Researcher: What is the target, and where does the antibody sit?

Modeller: It is a conserved domain protein from Bacteroidales. The antibody Fv covers a site made mostly of helices and loops. All structures and outcomes here are computed predictions, unconfirmed by experiment.

Researcher: These are the sequences, numbered sequentially along each chain.

Target: MKITTEMARYIWSIIAANPSLSMSWGVDTDSFVCSDDALEFHIQGFLHIGNVRVTYIEGVDLFQVSLYDEEGNEVKRIDDVYLDNLAEVIDQNVENYLVEDYNAKVMNYILGL

Starting Fv: VH: QVQLQESGPGLVKPSETLSLTCTVSGFSISYEFWHWVRQAPGKGLEWLGVIANEDFTIYNTPFTSRLTISVDTSKNQFSLKLSSVTAADTAVYYCARLNSHGLDHWGQGTLVTVSS VL: EIVLTQSPDFQSVTPKEKVTITCRASQSVSKRLHWYQQKPDQSPKLLIKHASTLQSGIPSRFSGSGSGTDFTLTINSLEAEDAATYYCQQSFSSESTFGQGTKLEIK

A model of the two together, with the target as the first chain:
């Protein structure tokens, strides 16, 4: 596995457990950058092309999601992300092809469509 | 680097079950997306399905009643079973890895012939 | 099912010429359209992903364009080694599909 830190592996395990969302993002698994508190990776989504960094904020036991453009500039940051919403929050900001279709996309997965 | 290798019987009788295994080396199969694609002799590519884990598979609709894709993480393998085969199932079968929207690594393919 | 129709089915081409292959989808696939090259007796090889992103290690004479339903693979200054069959693939649907293929031969 290309993920070298315990927290980064944990973050990826949460994301990968939601394949109906994360499979659509175009993740480059050769791009993983790991630290003691974060995982960063490159995607090609409908709403975002560039790096996504997920950081664990120990003091509040929540995650921060940062989006970077291809030049490395932070273009968006979402604070106070709950563990059980992590993949959904990322999806809404990087992939959510049509906003009105978001709930339909999730329902299609649940119904096996 | 990542390498995929298909294996299984090259000859299967009509009405029986075709069974293939893809062995992945150089990379863990966990948390990745693994595809099966086939190509009948002289024909184009036909997508069969994808597996991420035991609980997430998607099959090409014509195959949903006959096709099972499964994963064995302890052996770093994923597998294909196609039941009730006919001559129309004669093809080269490929396994492939999804990365960055594309199938970027393919096995060499294995020919399976369905014949009496 | 999303059907991908390629044009032409077959083309005989001269080295160093510009070659254009098209792929038309039966409904919008946004940019989720990818291109593969397959030489005789070989596995397919990814060329272009996400409509226009060149795969690492692929020569810059290959390029892709398009969005929605109409996509183009371009080979600028064809090389003899580019004789192959080319396929488009959509991954917009959870059930992926391939085009029927375009065979290029060298004159």
């Amino acid at each position: 596995m290309k993920i070298t830190t315990e927290m980064a592996r944990y973050i990826w395990s949460i994301i990968a457990a939601n394949p109906s969302l994360s499979m659509s993002w175009g993740v480059d698994t050769d791009s993983f950058v790991c630290s003691d508190d974060a995982l960063e990776f490159h995607i090609q989504g409908f709403l975002h092309i560039g790096n996504v960094r997920v950081t664990y904020i120990e003091g509040v036991d929540l995650f921060q999601v940062s989006l970077y453009d291809e030049e490395g500039n932070e273009v968006k940051r979402i604070d106070d992300v709950y563990l059980d919403n992590l993949a959904e929050v990322i999806d809404q900001n990087v992939e959510n092809y049509l906003v009105e279709d978001y709930n339909a996309k999730v329902m299609n997965y649940i119904l096996g469509l | 680097q990542v390498q995929l290798q298909e294996s299984g019987p090259g000859l299967v009788k009509p009405s029986e079950t075709l069974s293939l295994t893809c062995t992945v080396s150089g990379f863990s199969i966990s948390y990745e997306f693994w595809h099966w694609v086939r190509q009948a002799p002289g024909k184009g590519l036909e997508w069969l399905g994808v597996i991420a884990n035991e609980d997430f598979t998607i099959y090409n609709t014509p195959f949903t009643s006959r096709l099972t894709i499964s994963v064995d993480t302890s052996k770093n393998q994923f597998s294909l079973k196609l039941s009730s085969v006919t001559a129309a199932d004669t093809a080269v079968y490929y396994c492939a890895r999804l990365n960055s929207h594309g199938l970027d690594h393919w096995g060499q393919g294995t020919l399976v012939t369905v014949s009496s | 099912e999303i059907v991908l129709t390629q044009s032409p089915d077959f083309q005989s081409v001269t080295p160093k010429e510009k070659v254009t292959i098209t792929c038309r989808a039966s409904q919008s696939v946004s940019k989720r359209l990818h291109w593969y090259q397959q030489k005789p007796d070989q596995s397919p090889k990814l060329l272009i992903k996400h409509a226009s992103t060149l795969q690492s290690g692929i020569p810059s004479r290959f390029s892709g364009s398009g969005s929605g339903t109409d996509f183009t693979l371009t080979i600028n200054s064809l090389e003899a080694e580019d004789a192959a069959t080319y396929y488009c693939q959509q991954s917009f649907s959870s059930e992926s599909t391939f085009g029927q293929g375009t065979k290029l031969e060298i004159k």

Each round is compared with the template, the best design so far. What does VH Y31G do?

Modeller: The modelled interaction gets much weaker. The tyrosine rests against target W12 and A16, and with glycine the complex has no reliable predicted arrangement. Losing that aromatic cover may be the cause.

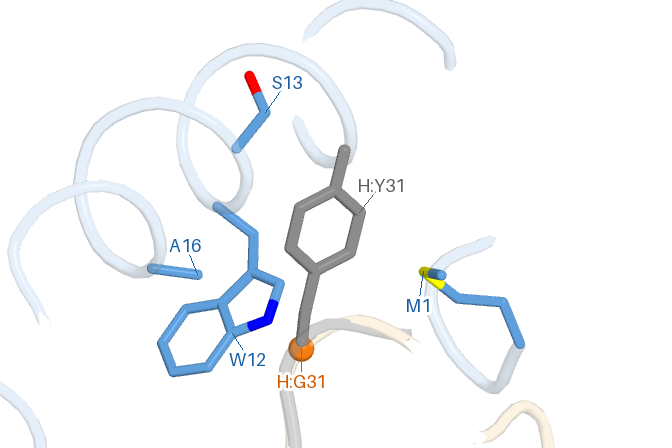
VH Y31G is overlaid on the template's pose near target W12 and A16, with the old side chain gray, the new orange and target residues blue. The close-ups each come from a single predicted structure, whose polar contacts are dashed; only those that persist from model to model count as bonds in the text.

Researcher: And VH R97N?

Modeller: The predicted interaction weakens sharply. Arginine forms a salt bridge with target D30, despite lying near the positive target K2. The variant cannot be placed confidently, plausibly because neutral asparagine cannot supply that charge pairing.

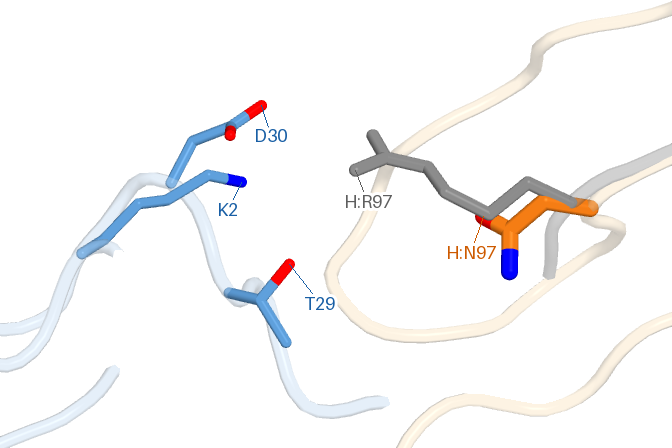
VH R97N is overlaid on the template's pose near target K2 and D30.

Researcher: What about VL S30G?

Modeller: The modelled interaction is about the same, so serine stays. Its contact with target F46 disappears, suggesting that it contributes little.

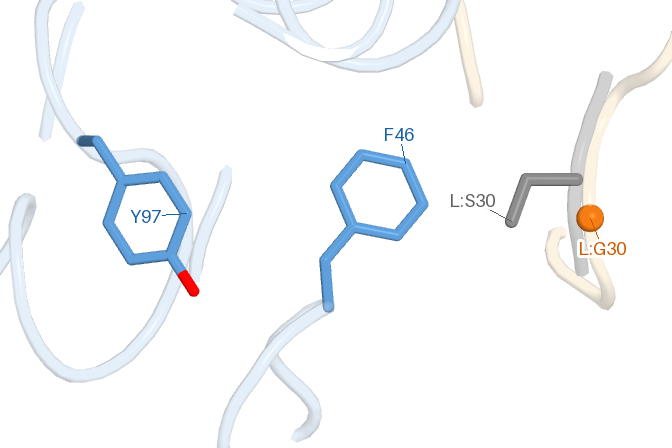
VL S30G is shown with target F46 and Y97.

Researcher: How does VH H101T fare?

Modeller: The computed interaction is far weaker. Histidine lies against target G26 and hydrogen-bonds to the backbone of target Q44. Threonine, probably too short, loses that bond and only grazes G26. VH F56 and VL R32 also lose packing.

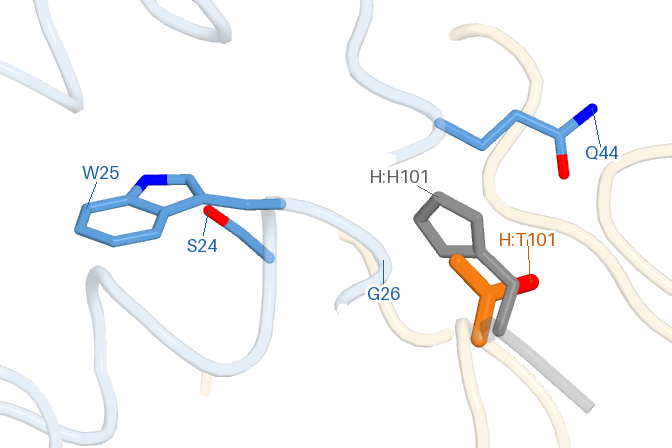
VH H101T appears beside target G26 and Q44.

Researcher: And VH H101N?

Modeller: The modelled interaction gets weaker. Asparagine keeps the contact with target G26 but misses the backbone of target Q44, and the pose shifts. Polarity alone seems insufficient here.

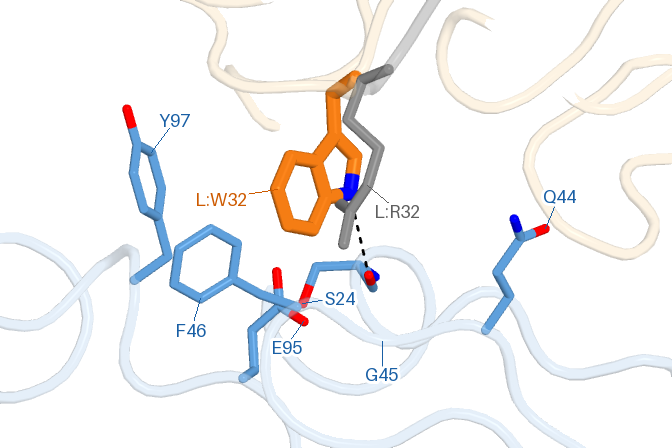
VL R32W is shown with target S24, F46, E95 and Y97.

Researcher: Taking them in order, VL R32W comes before VH H101N. How do those rounds compare?

Modeller: VL R32W leaves the modelled interaction about level and is not kept. Tryptophan preserves arginine's hydrogen bond to the target S24 backbone and its contact with target F46. It trades the salt bridge to target E95 for packing against E95 and Y97, which may compensate. VH H101N, in the following round, weakens the predicted interaction. Both variants lose VH F56's contacts with target S20 and M23, so that loss alone is unlikely to explain the difference.

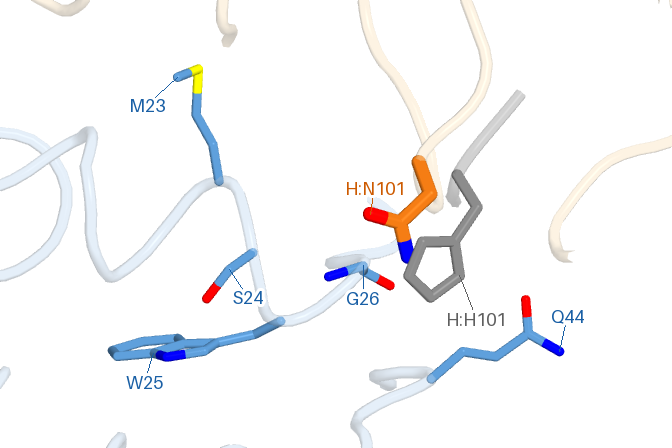
VH H101N appears beside target S24, G26 and Q44.

Researcher: What happens with VH A52W?

Modeller: The predicted interaction becomes much weaker. Alanine fits against target P19, whereas tryptophan meets target W12 and A16 instead, and VL S30, R32 and F92 all lose target F46. The bulky ring probably disturbs how the Fv sits.

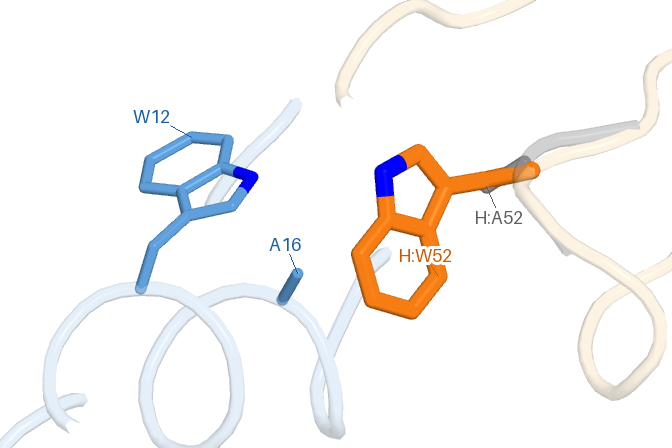
VH A52W is shown near target W12 and A16, with the template overlaid on the new pose.

Researcher: And VL F92V?

Modeller: The modelled interaction gets stronger, and this becomes the template. Phenylalanine lies against target F46, which valine hardly reaches, while VH S100 gains contact with target D28. A smaller side chain may let the loops settle better.

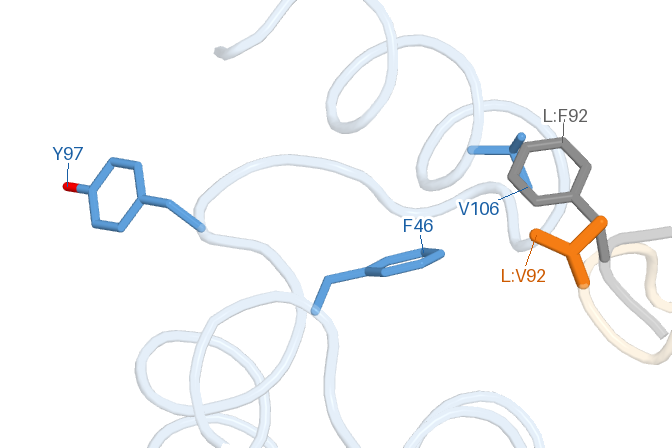
VL F92V is drawn with target F46, Y97 and V106.

Researcher: What about VH H101Y together with VL S28I?

Modeller: The pair weakens the computed interaction. Tyrosine keeps the backbone bond to target Q44, swaps that to G26 for one to S24, and reaches W25. Isoleucine meets target M107 and I110, where serine only brushed I110. However, the pose shifts, and VH E32 and F56 lose packing. Neither mutation can be blamed separately.

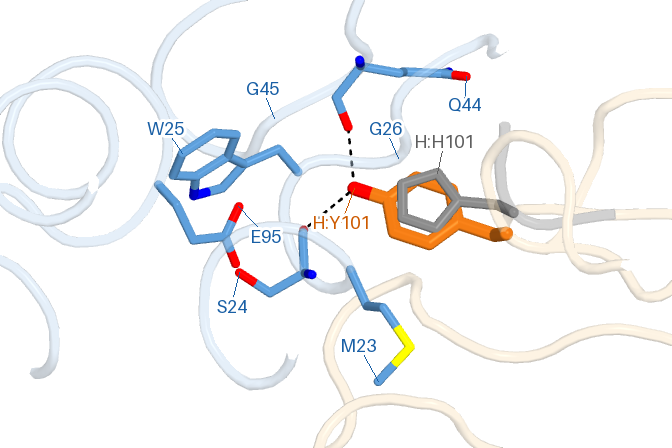
VH H101Y is shown with target S24, W25, G26 and Q44.

Researcher: What does VL K31R do?

Modeller: The modelled interaction holds steady, and the template stays. Neither side chain makes a lasting contact with the target.

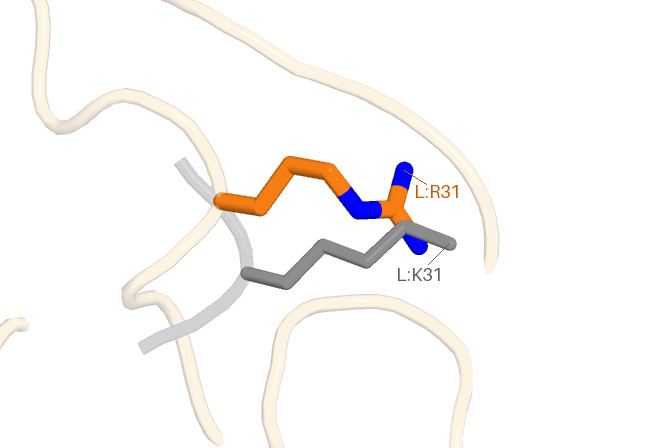
VL K31R is shown with no target residue close enough to draw.

Researcher: And VL S94H?

Modeller: Predicted strength is essentially unchanged, so serine remains. Histidine adds a hydrogen bond to the target S20 backbone and contact with target M23, where serine had no stable partner. These additions bring no evident benefit.

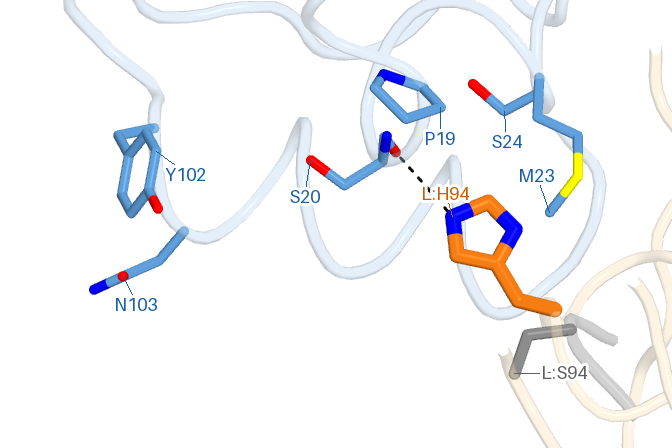
VL S94H appears near target S20 and M23.

Researcher: How does VH G102A fare?

Modeller: It strengthens the modelled interaction and joins the template. Neither residue steadily touches the target, but neighbouring VH H101 moves a backbone hydrogen bond from target Q44 to S24. Alanine, being less flexible than glycine, may favor a useful CDR-H3 shape.

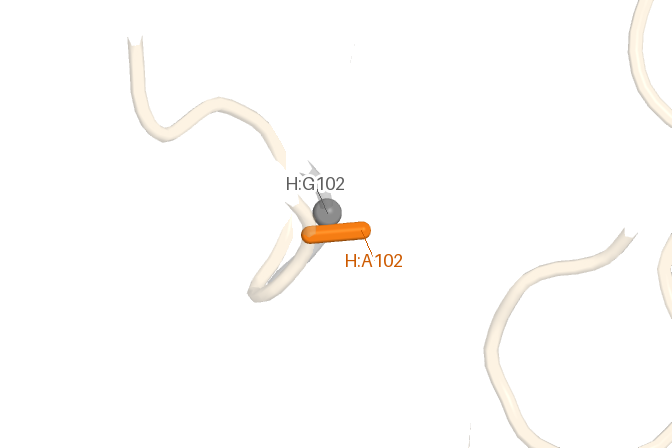
VH G102A is shown with no target residue near enough to draw.

Researcher: What about VH N99R?

Modeller: The computed interaction gets weaker. Asparagine hydrogen-bonds to target D28 and T29, including the T29 backbone. Arginine replaces these bonds with salt bridges to target D28 and D30. Although this loop is acidic, a short, well-placed amide appears to suit this position better than a long, positive side chain.

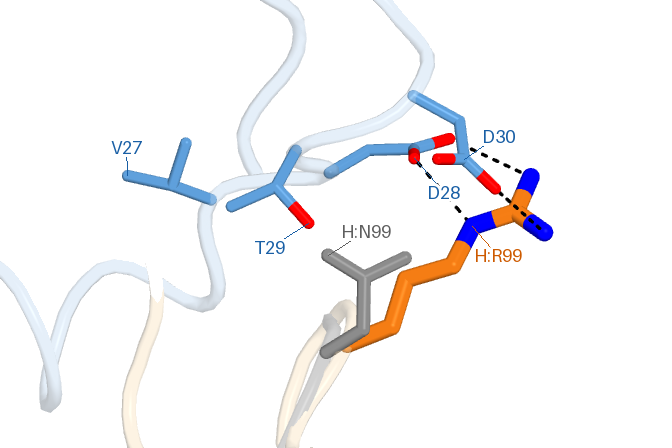
VH N99R is drawn beside target D28, T29 and D30.

Researcher: And VH F33P?

Modeller: There is little change in the modelled interaction, and phenylalanine stays. Proline keeps the contact with target M23 but gives up target P19, and VH L98 loses M23. The contacts do not explain why this is tolerated.

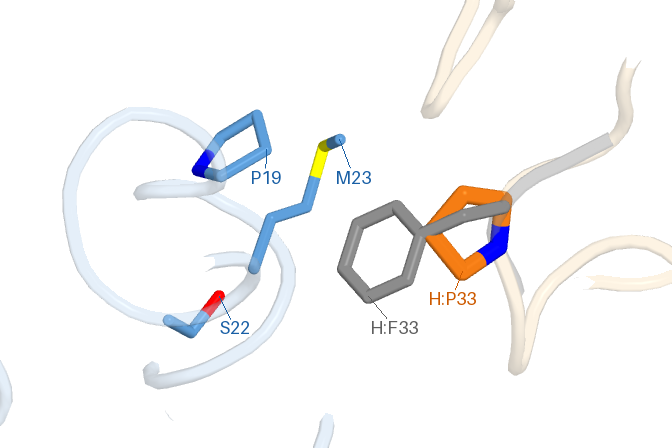
VH F33P is shown with target P19, S22 and M23.

Researcher: What happens with VH Y31G and VH L98M together?

Modeller: The predicted interaction gets stronger, and both enter the template. Glycine only skims target W12 and A16, losing tyrosine's packing and the backbone hydrogen bond to W12. Methionine, like leucine, rests on target M23, and its flexibility might improve the fit. Y31G alone was very harmful, but on an earlier template, and no round isolates L98M, so the credit stays with the pair.

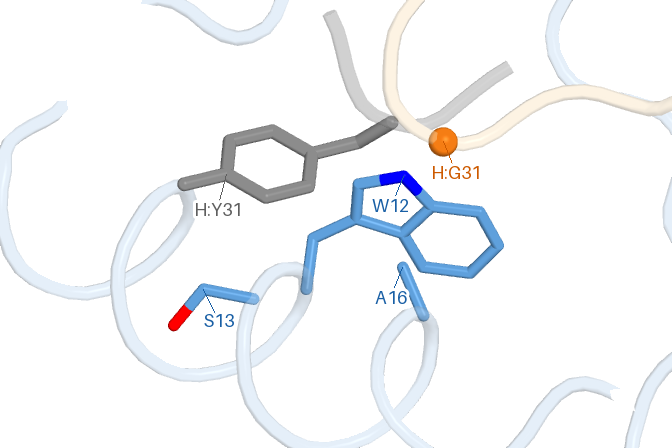
VH Y31G appears beside target W12, S13 and A16.

Researcher: And VH N99Y with VH H101L?

Modeller: The modelled interaction is far weaker, and neither is kept. In the template, VH N99 hydrogen-bonds to target D28 and T29, and VH H101 to the backbone of target S24 and G26. The variant has no dependable pose. Disrupting these polar contacts is a likely cause, though the mutations' effects cannot be separated.

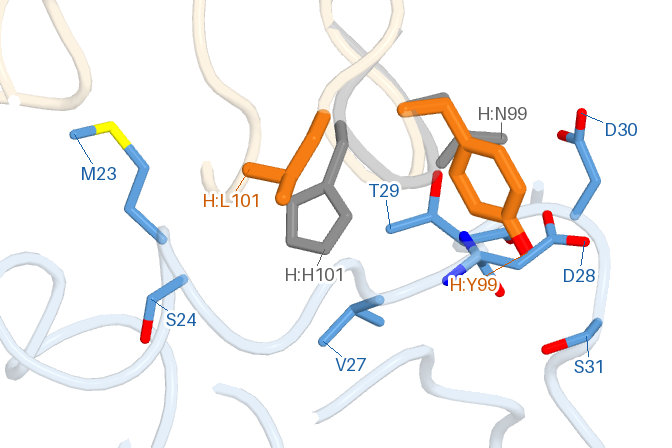
VH N99Y and H101L are overlaid on the template's pose near target S24, D28 and T29.

Researcher: Which design is best overall?

Modeller: The one carrying VH Y31G, L98M and G102A with VL F92V. Its modelled interaction is much stronger than the start's, and its interface is confidently predicted.

Final Fv: VH: QVQLQESGPGLVKPSETLSLTCTVSGFSISGEFWHWVRQAPGKGLEWLGVIANEDFTIYNTPFTSRLTISVDTSKNQFSLKLSSVTAADTAVYYCARMNSHALDHWGQGTLVTVSS VL: EIVLTQSPDFQSVTPKEKVTITCRASQSVSKRLHWYQQKPDQSPKLLIKHASTLQSGIPSRFSGSGSGTDFTLTINSLEAEDAATYYCQQSVSSESTFGQGTKLEIK

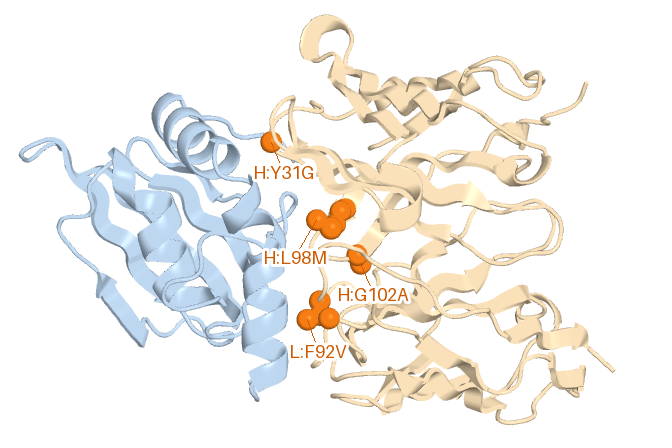
The final complex shows the target in pale blue and the binder in pale orange, with side chains that differ from the start as orange spheres.

Researcher: What does this target want from a binder?

Modeller: The predictions favor a precisely fitted, polar CDR-H3: arginine at VH 97 for target D30, asparagine at VH 99 for target D28 and T29, and histidine at VH 101 for the target backbone at S24 and G26, with alanine beside it at VH 102. Hydrophobic VH F33, A52, F56 and M98 cover the patch formed by target P19 and M23, although VH 33 tolerates proline. Valine is preferred to phenylalanine at VL 92, while either arginine or tryptophan serves at VL 32, near target F46 and E95.

They disfavor a bulky ring at VH 52 and the replacements tried at VH 97, 99 and 101. Glycine at VH 31 is favored only alongside VH M98 in the later template. Extra contacts or salt bridges do not by themselves make the predicted interaction stronger.